Client: How does a nanobody grip a surface that mixes exposed backbone, greasy side chains and acidic groups? That is the problem at this site on a DUF1488 family protein from an unclassified Burkholderia.

The target is: MDRSSLVWAGVPHSSDGVVFQIQVGRGLQRFHIPRSILERAFDLERLASDARQIECFYEHLAPILAVARKARSIAKADTVSLKVADFVRTGSAWTGQDSWVVTR

The starting nanobody is: QVQLVESGGGLVQAGGSLRLSCAASGFTFSKAIMHWYRQAPGKEREWVAAIISISGSTHYADSVKGRFTISRDNAKNTVYLQMNSLKPEDTAVYYCNVQKDIRDLSGDGYWGQGTQVTVSA

A model of the two together, with the target as the first chain:
């Protein structure tokens, strides 16, 4: 719903996905979407460049932010890592895309 | 030292067009992500569009897809937002934001002062 809450996004030096921050109420929360999720849930090509990773992130920003808002902040972690399971259910329900063909 | 100056806002009737500009100085765009955000009175700031300098790819919020176009002129260090088919709900202060490098995780983006867009019915 509130995609406008994205503050920034970037690719970590490890090249493992995208780290991003959203505004949650008055506070900020960092998240990490690993490269493996971009590959498995959003069809990012293997060995994709940093530019391709961030493009993929923006191309699918709405479902990524929706999942991030549902993920609980872990008390011991400044950065919440998203999981593949979070997207399979939400991607099929929320994308409004024809990318989800269950019968196949 | 980084400065961003938005311009091009104004009052326009529904269905009209405006072109916003964001002139940047103090850095080069080569690795940057440039954004437009907007904030309507009483609402949270909303992301509108992004352009990723290294590839030139563009991305849009669903609410503006097909109506708005983000572009850049690297020689002038300027980012544009062409807004067509404007609606009253597009009324907001529009902000330019620059993140200097896609690999910068500091969160220290740069913001302009904003330019008012008002769309009358």

Consultant: Every structure and binding effect here is a computational judgment, not a measurement. Numbering runs sequentially along each chain, without an antibody scheme.

Initially, the binder's CDR3 lies along the target's Trp8 to Pro12. CDR1, CDR2 and framework Trp47 meet a target helix bearing Ile54, Glu55 and Tyr58. Each design modifies the template, meaning the best design so far.

Client: Is the D104S/G107I variant a poorer binder than the starting design?

Consultant: No, it is predicted to be better, and becomes the template. In CDR3, Gly107 only grazes the target's Trp8, whereas isoleucine rests against both Val7 and Trp8. Asp104 has no stable contact, and serine just brushes the target's Ala9 and Gly10. The framework also gains hydrogen bonds to the target's Ser4. Covering hydrophobic surface plausibly helps, though neither substitution is tested alone.

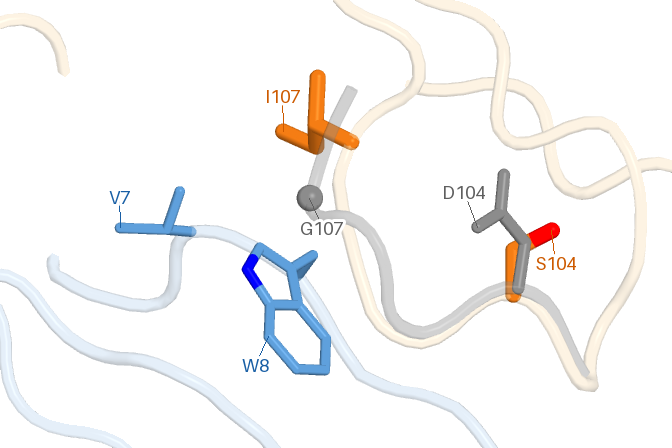
G107I and D104S near the target's Val7 and Trp8, with old side chains gray, new ones orange and target residues blue. These views use one predicted model apiece and draw its polar contacts as dashes; the discussion ignores those that don't recur across predictions.

Client: Is the I102P/I107P version a better binder than the template?

Consultant: No, it is predicted to be poorer. Proline at CDR3 position 102 keeps isoleucine's backbone hydrogen bond to the target's Val11 and its contacts with Asp50 and Ala51. Pro107 keeps the target's Trp8 but loses Val7. That loss, or a loop stiffened by prolines, may be the cost.

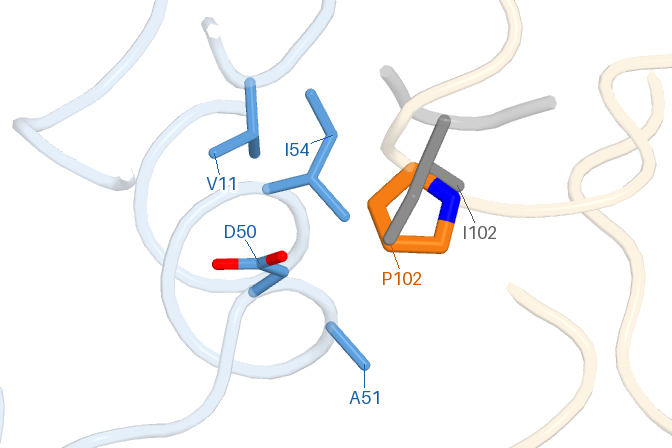
I102P with the target's Val11, Asp50, Ala51 and Ile54.

Client: Does I102N leave binding intact?

Consultant: No, it severely impairs predicted binding. Ile102 bonds through its backbone to the target's Val11 and nestles against Asp50 and Ala51. With asparagine, no reliable arrangement emerges, so its contacts are unknown. Since the side chains are similar in size, I infer that this spot favors a nonpolar one.

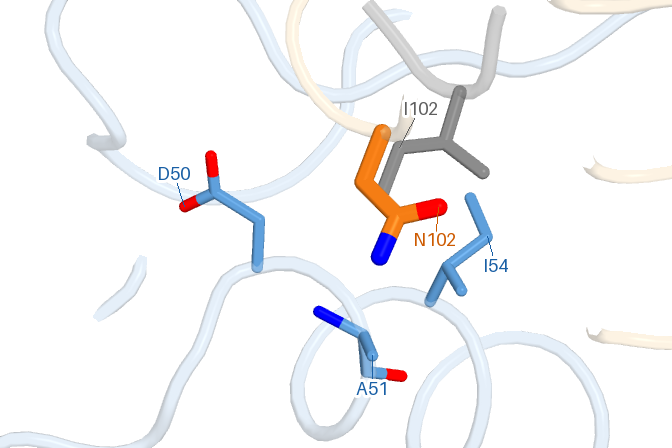
I102N with the target's Asp50, Ala51 and Ile54.

Client: What is your best estimate: does I52W/I107W strengthen, weaken or preserve binding?

Consultant: It weakens binding greatly, by this computed estimate. Ile52 in CDR2 lies against the target's Glu55, and Ile107 against Val7 and Trp8. With both tryptophans, the binder cannot be placed with confidence. Crowding is plausible, but either position could be responsible.

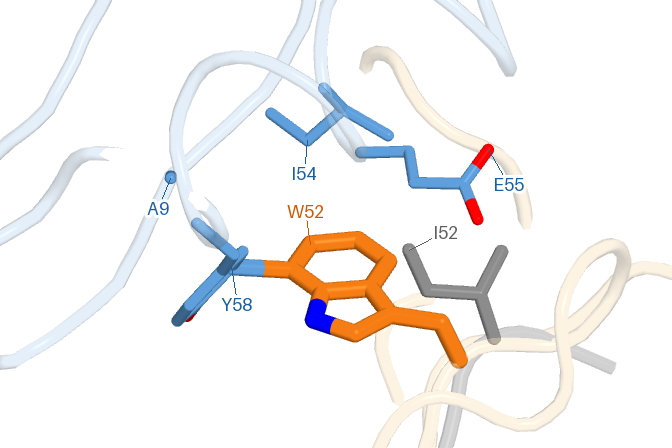
I52W with the target's Ala9, Ile54, Glu55 and Tyr58.

Client: Does S55G/L105F make this a better binder?

Consultant: No, a much worse one in the prediction. Glycine removes the hydrogen bond from Ser55 in CDR2 to the target's Glu55. Leu105 in CDR3 sits among the target's Trp8, Gly10, Pro12 and Val19, and phenylalanine loses Val19. The framework's bonds to the target's Ser4 also disappear, so the damage may have several sources.

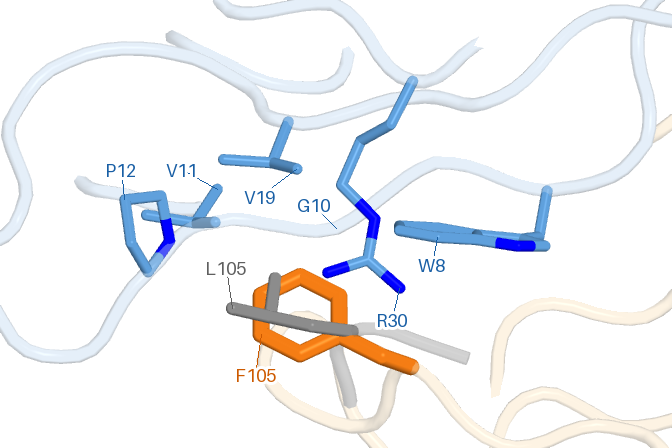
L105F with the target's Trp8, Gly10, Val11, Pro12, Val19 and Arg30.

Client: I need a binder at least as good as the template. Does I52V/L105Y clear that bar?

Consultant: No, it is predicted to fall far short. Val52 still meets the target's Glu55, but Tyr105 retains only Trp8 and Gly10, giving up Pro12 and Val19. The binder's Asp62 also loses its salt bridge to the target's Arg3. A flat ring may fit this recess less well than branched leucine.

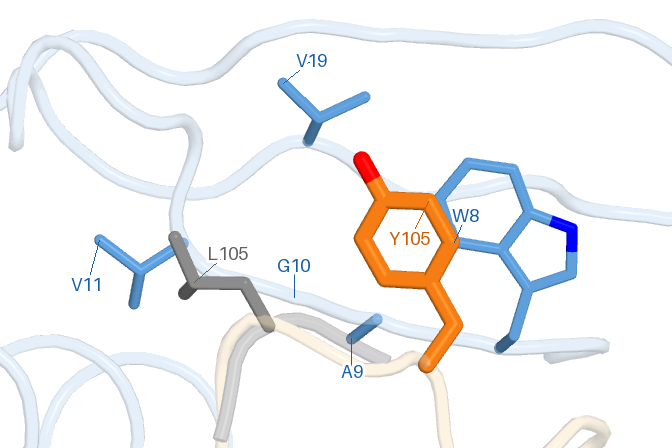
L105Y with the target's Trp8, Ala9, Gly10, Val11 and Val19, the old binder laid onto the new pose.

Client: Is the I102W variant a poorer binder than the template?

Consultant: Yes, it is expected to be poorer. Tryptophan keeps the backbone bond to the target's Val11 and the contact with Ala51, but trades Asp50 for packing against Val11. The framework's bonds to the target's Ser4 go too. Hydrophobicity alone seems insufficient at 102, where shape probably matters as well.

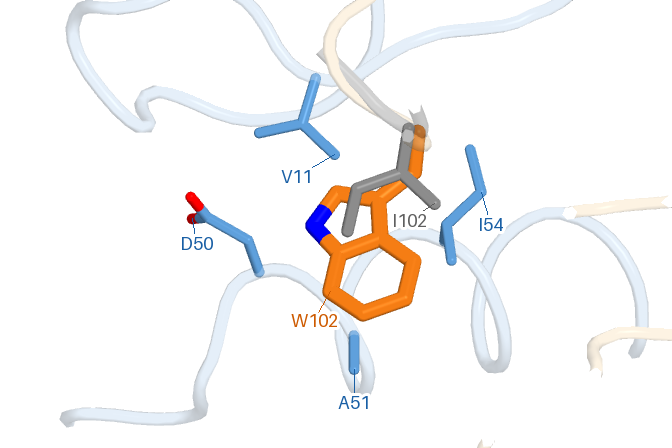
I102W with the target's Val11, Asp50, Ala51 and Ile54.

Client: Would the S55V/S104Y version bind better than the template?

Consultant: No, it is modelled as poorer. Val55 touches the target's Glu55 but has no hydroxyl to bond with the carboxylate as serine does. Tyr104, despite its size, only skims the target's Ala9 and Gly10, and the framework lets go of Ser4. The missing hydroxyl is a reasonable suspect, though not an isolated one.

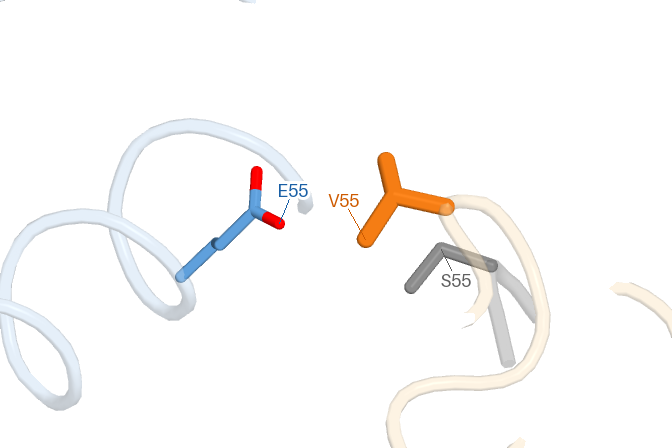
S55V beside the target's Glu55.

Client: Does binding stay intact with I33L/S104M?

Consultant: No, predicted binding is impaired. In CDR1, leucine at 33 exchanges isoleucine's contact with the target's Ile54 for one with Tyr58. Met104 merely grazes the target's Gly10, so its length adds little. The binder's Ala50 gains contact with the target's Tyr58, while Asp62 loses packing against Arg3. These exchanges don't clearly explain the decline.

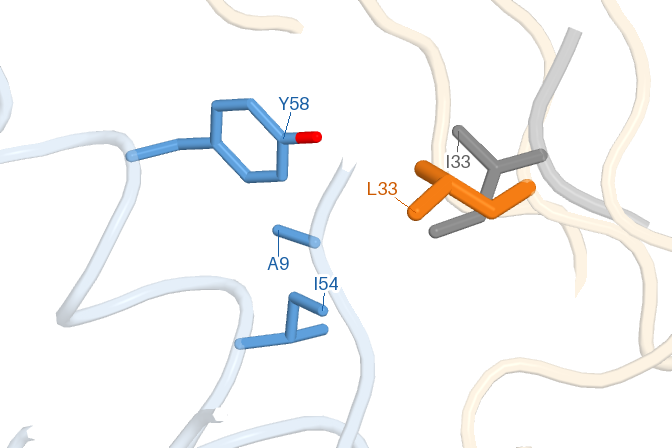
I33L with the target's Ala9, Ile54 and Tyr58.

Client: Would you estimate that S57Y strengthens, weakens or preserves binding?

Consultant: It weakens binding sharply, by this prediction. Ser57 in CDR2 hydrogen-bonds to the target's Glu55. Tyrosine lies against Tyr58 and Glu59 instead, and the framework's bonds to the target's Ser4 vanish. It still has a hydroxyl, but presumably holds it too far out to reach the same carboxylate.

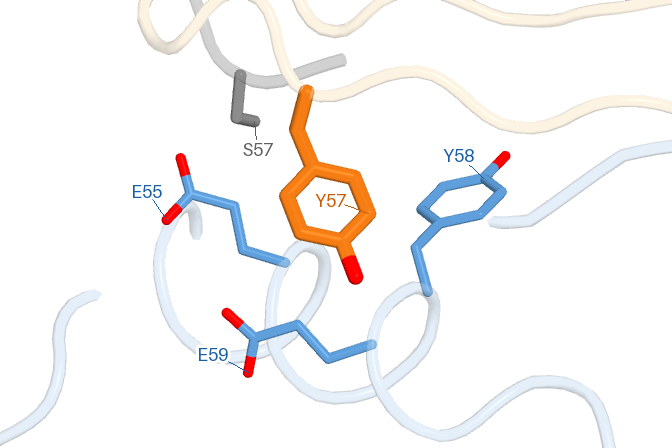
S57Y with the target's Glu55, Tyr58 and Glu59.

Client: Does I52V/S104Y improve this binder?

Consultant: No, it is predicted to make it worse. The shorter Val52 now hardly reaches the target's Glu55, and Tyr104 again only brushes Ala9 and Gly10. The binder shifts position and loses its framework bonds to the target's Ser4. Both substitutions have appeared in other weaker pairs, so I cannot divide the blame.

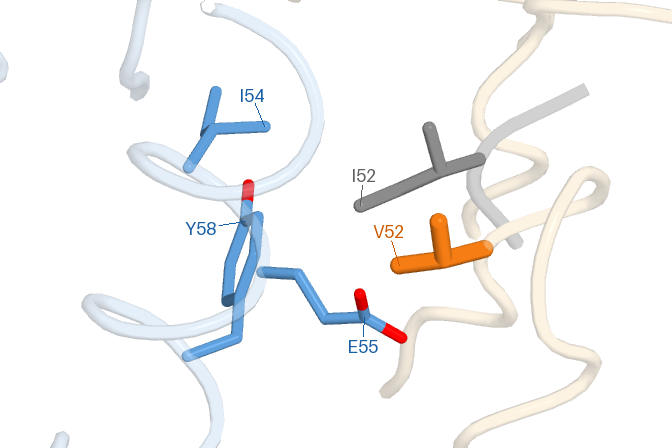
I52V with the target's Ile54, Glu55 and Tyr58.

Client: Does S55Q/S106L at least match the template?

Consultant: No, it falls short in the prediction. Gln55 loses serine's bond to the target's Glu55 and finds no lasting partner, so polarity alone seems inadequate. In CDR3, Leu106 presses against the target's Trp8, which serine only grazes. However, the binder's Ile107 loses Trp8 and Leu105 loses Gly10, so the leucine may simply displace its neighbors.

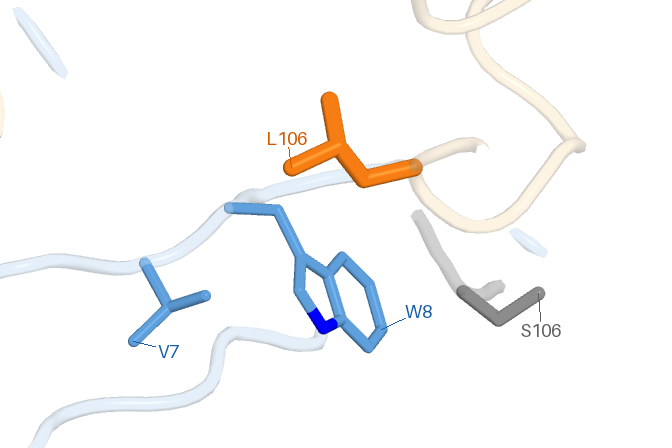
S106L with the target's Val7 and Trp8, the old binder laid onto the new pose.

Client: Is A50T/S106Y a poorer binder than the template?

Consultant: Yes, poorer as modelled. Thr50 in CDR2 reaches the target's Tyr58, where alanine has no stable contact, and Tyr106 lies against Trp8. Elsewhere, the binder's Glu46 loses its bond to the target's Ser4, and Arg103 loses Val11. Both new side chains add contact, so the local picture doesn't explain the result.

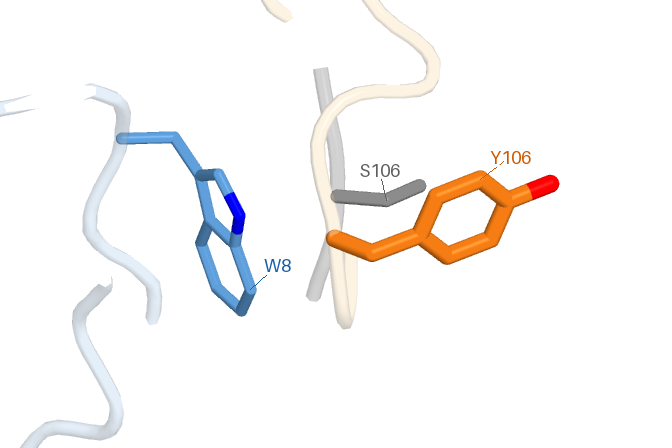
S106Y beside the target's Trp8.

Client: Is the I54L/L105F version the better binder, compared with the template?

Consultant: No, it is computed to be poorer. The binder's Ile54 in CDR2 only skims the target's Ala51, and leucine loses even that. Phe105 keeps the target's Trp8 and Gly10 but loses Pro12 and Val19. Each aromatic variant at 105 gives up Val19, which suggests leucine fits best, although each carries a second substitution.

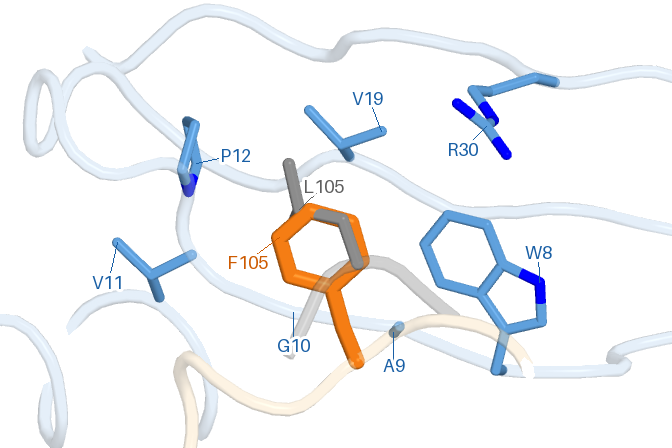
L105F with the target's Trp8, Ala9, Gly10, Val11, Pro12, Val19 and Arg30.

Client: Does R103H leave binding intact?

Consultant: Yes, and it improves predicted binding, so it joins the template. Arg103 in CDR3 lies against the target's Val11. Histidine keeps that contact, adds His13 and hydrogen-bonds to Asp50. Its compact ring probably positions a donor better than the long, flexible arginine. The framework's bonds to the target's Ser4 are lost here too, so losing them need not make a design worse.

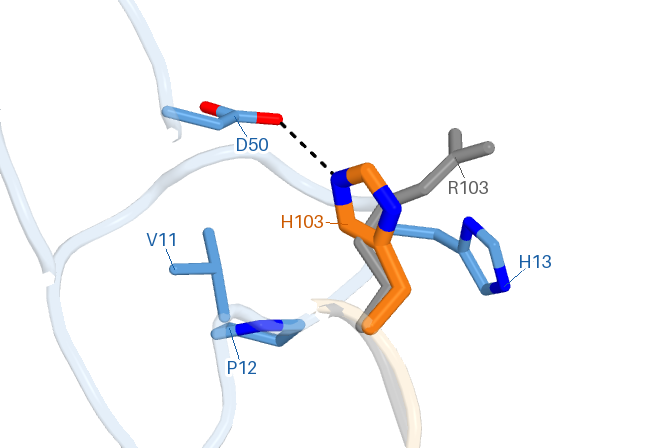
R103H with the target's Val11, Pro12, His13 and Asp50.

Client: What is your estimate for S55T/S106D: stronger, weaker or preserved binding?

Consultant: Stronger, by this computed estimate, and both substitutions carry forward. Thr55 keeps serine's hydrogen bond to the target's Glu55 and adds packing against it, plausibly through its methyl group. Asp106 turns a glancing contact with the target's Trp8 into a hydrogen bond. The backbone bond between the binder's Trp47 and the target's Ser4 returns. Either substitution could account for the gain.

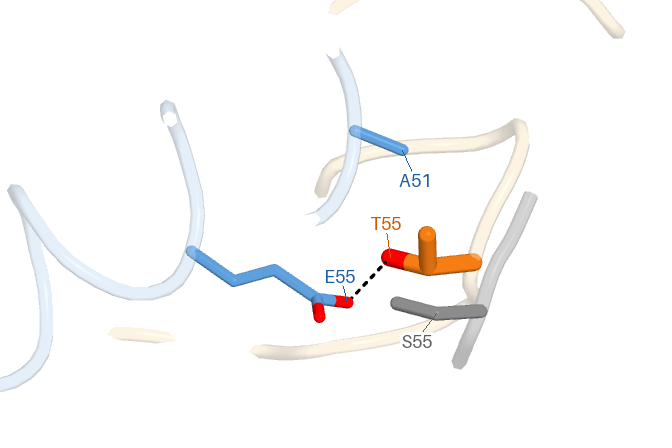
S55T with the target's Ala51 and Glu55.

Client: Does D106Y/I107V make this a better binder?

Consultant: No, it is predicted to be about the same, and the template stays. Tyr106 gives up the hydrogen bond to the target's Trp8 and scarcely touches it, while Val107 maintains isoleucine's contact with that ring. This suggests the bond is dispensable and a smaller branched side chain suffices at 107, unless the effects offset each other.

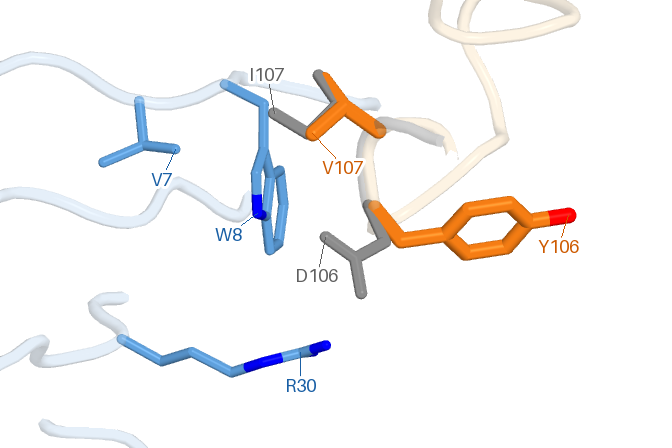
I107V and D106Y with the target's Val7, Trp8 and Arg30.

Client: I still need to match the template. Does S104G/I107S clear that bar?

Consultant: No, it is predicted to fall far short. Gly104, like serine, only brushes the target's strand. Ser107 keeps just a trace of isoleucine's contact with the target's Trp8, and the binder's Tyr37 and Trp47 lose packing against Val7 and Leu6, respectively. Lost hydrophobic cover is the likely cause, though glycine may also loosen the loop.

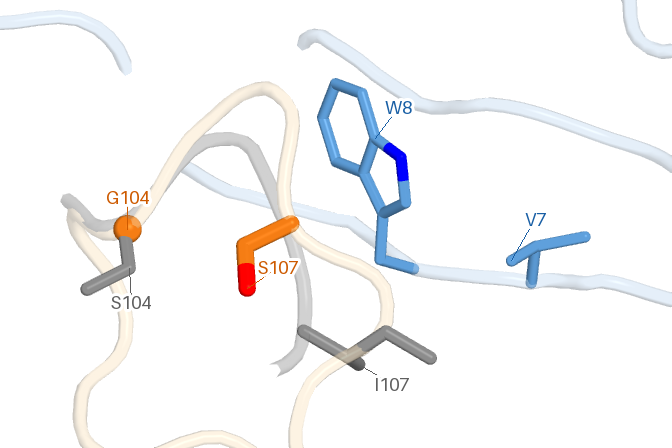
S104G and I107S with the target's Val7 and Trp8.

Client: Which design is best overall, and what does this target want?

Consultant: The best carries S55T/R103H/D104S/S106D/G107I. It is predicted to bind far better than the start, with a confidently modelled interface.

Its sequence is: QVQLVESGGGLVQAGGSLRLSCAASGFTFSKAIMHWYRQAPGKEREWVAAIISITGSTHYADSVKGRFTISRDNAKNTVYLQMNSLKPEDTAVYYCNVQKDIHSLDIDGYWGQGTQVTVSA

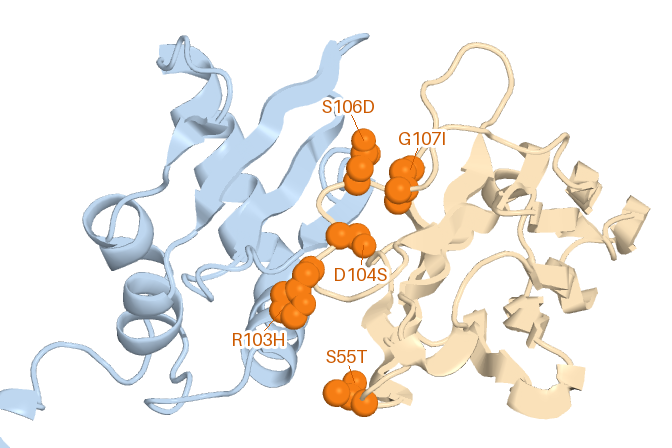
The final complex, with the target pale blue, the binder pale orange and side chains that differ from the start as orange spheres.

Consultant: The predictions favor a CDR3 that covers the target's strand with aliphatic side chains. They prefer isoleucine at 102, against the target's Asp50 and Ile54 and backbone-bonded to Val11; leucine at 105, reaching Trp8 and Val19; and isoleucine or perhaps valine at 107, against Trp8. Histidine suits 103, where it bonds to the target's Asp50. Serine serves at 104, while 106 appears more tolerant.

In CDR2, they favor short hydroxyl side chains, Thr55 and Ser57, bonding to the target's Glu55. The binder's Trp47, Ile52 and His59 cover the target's Tyr58, while Tyr37 and Gln99 bond to the backbone of its Val7 and Ala9.

They disfavor asparagine or tryptophan at 102 and tyrosine at 57. On the weaker evidence of paired substitutions, they also argue against aromatics at 105, losing the hydroxyl at 55, and a small polar side chain at 107.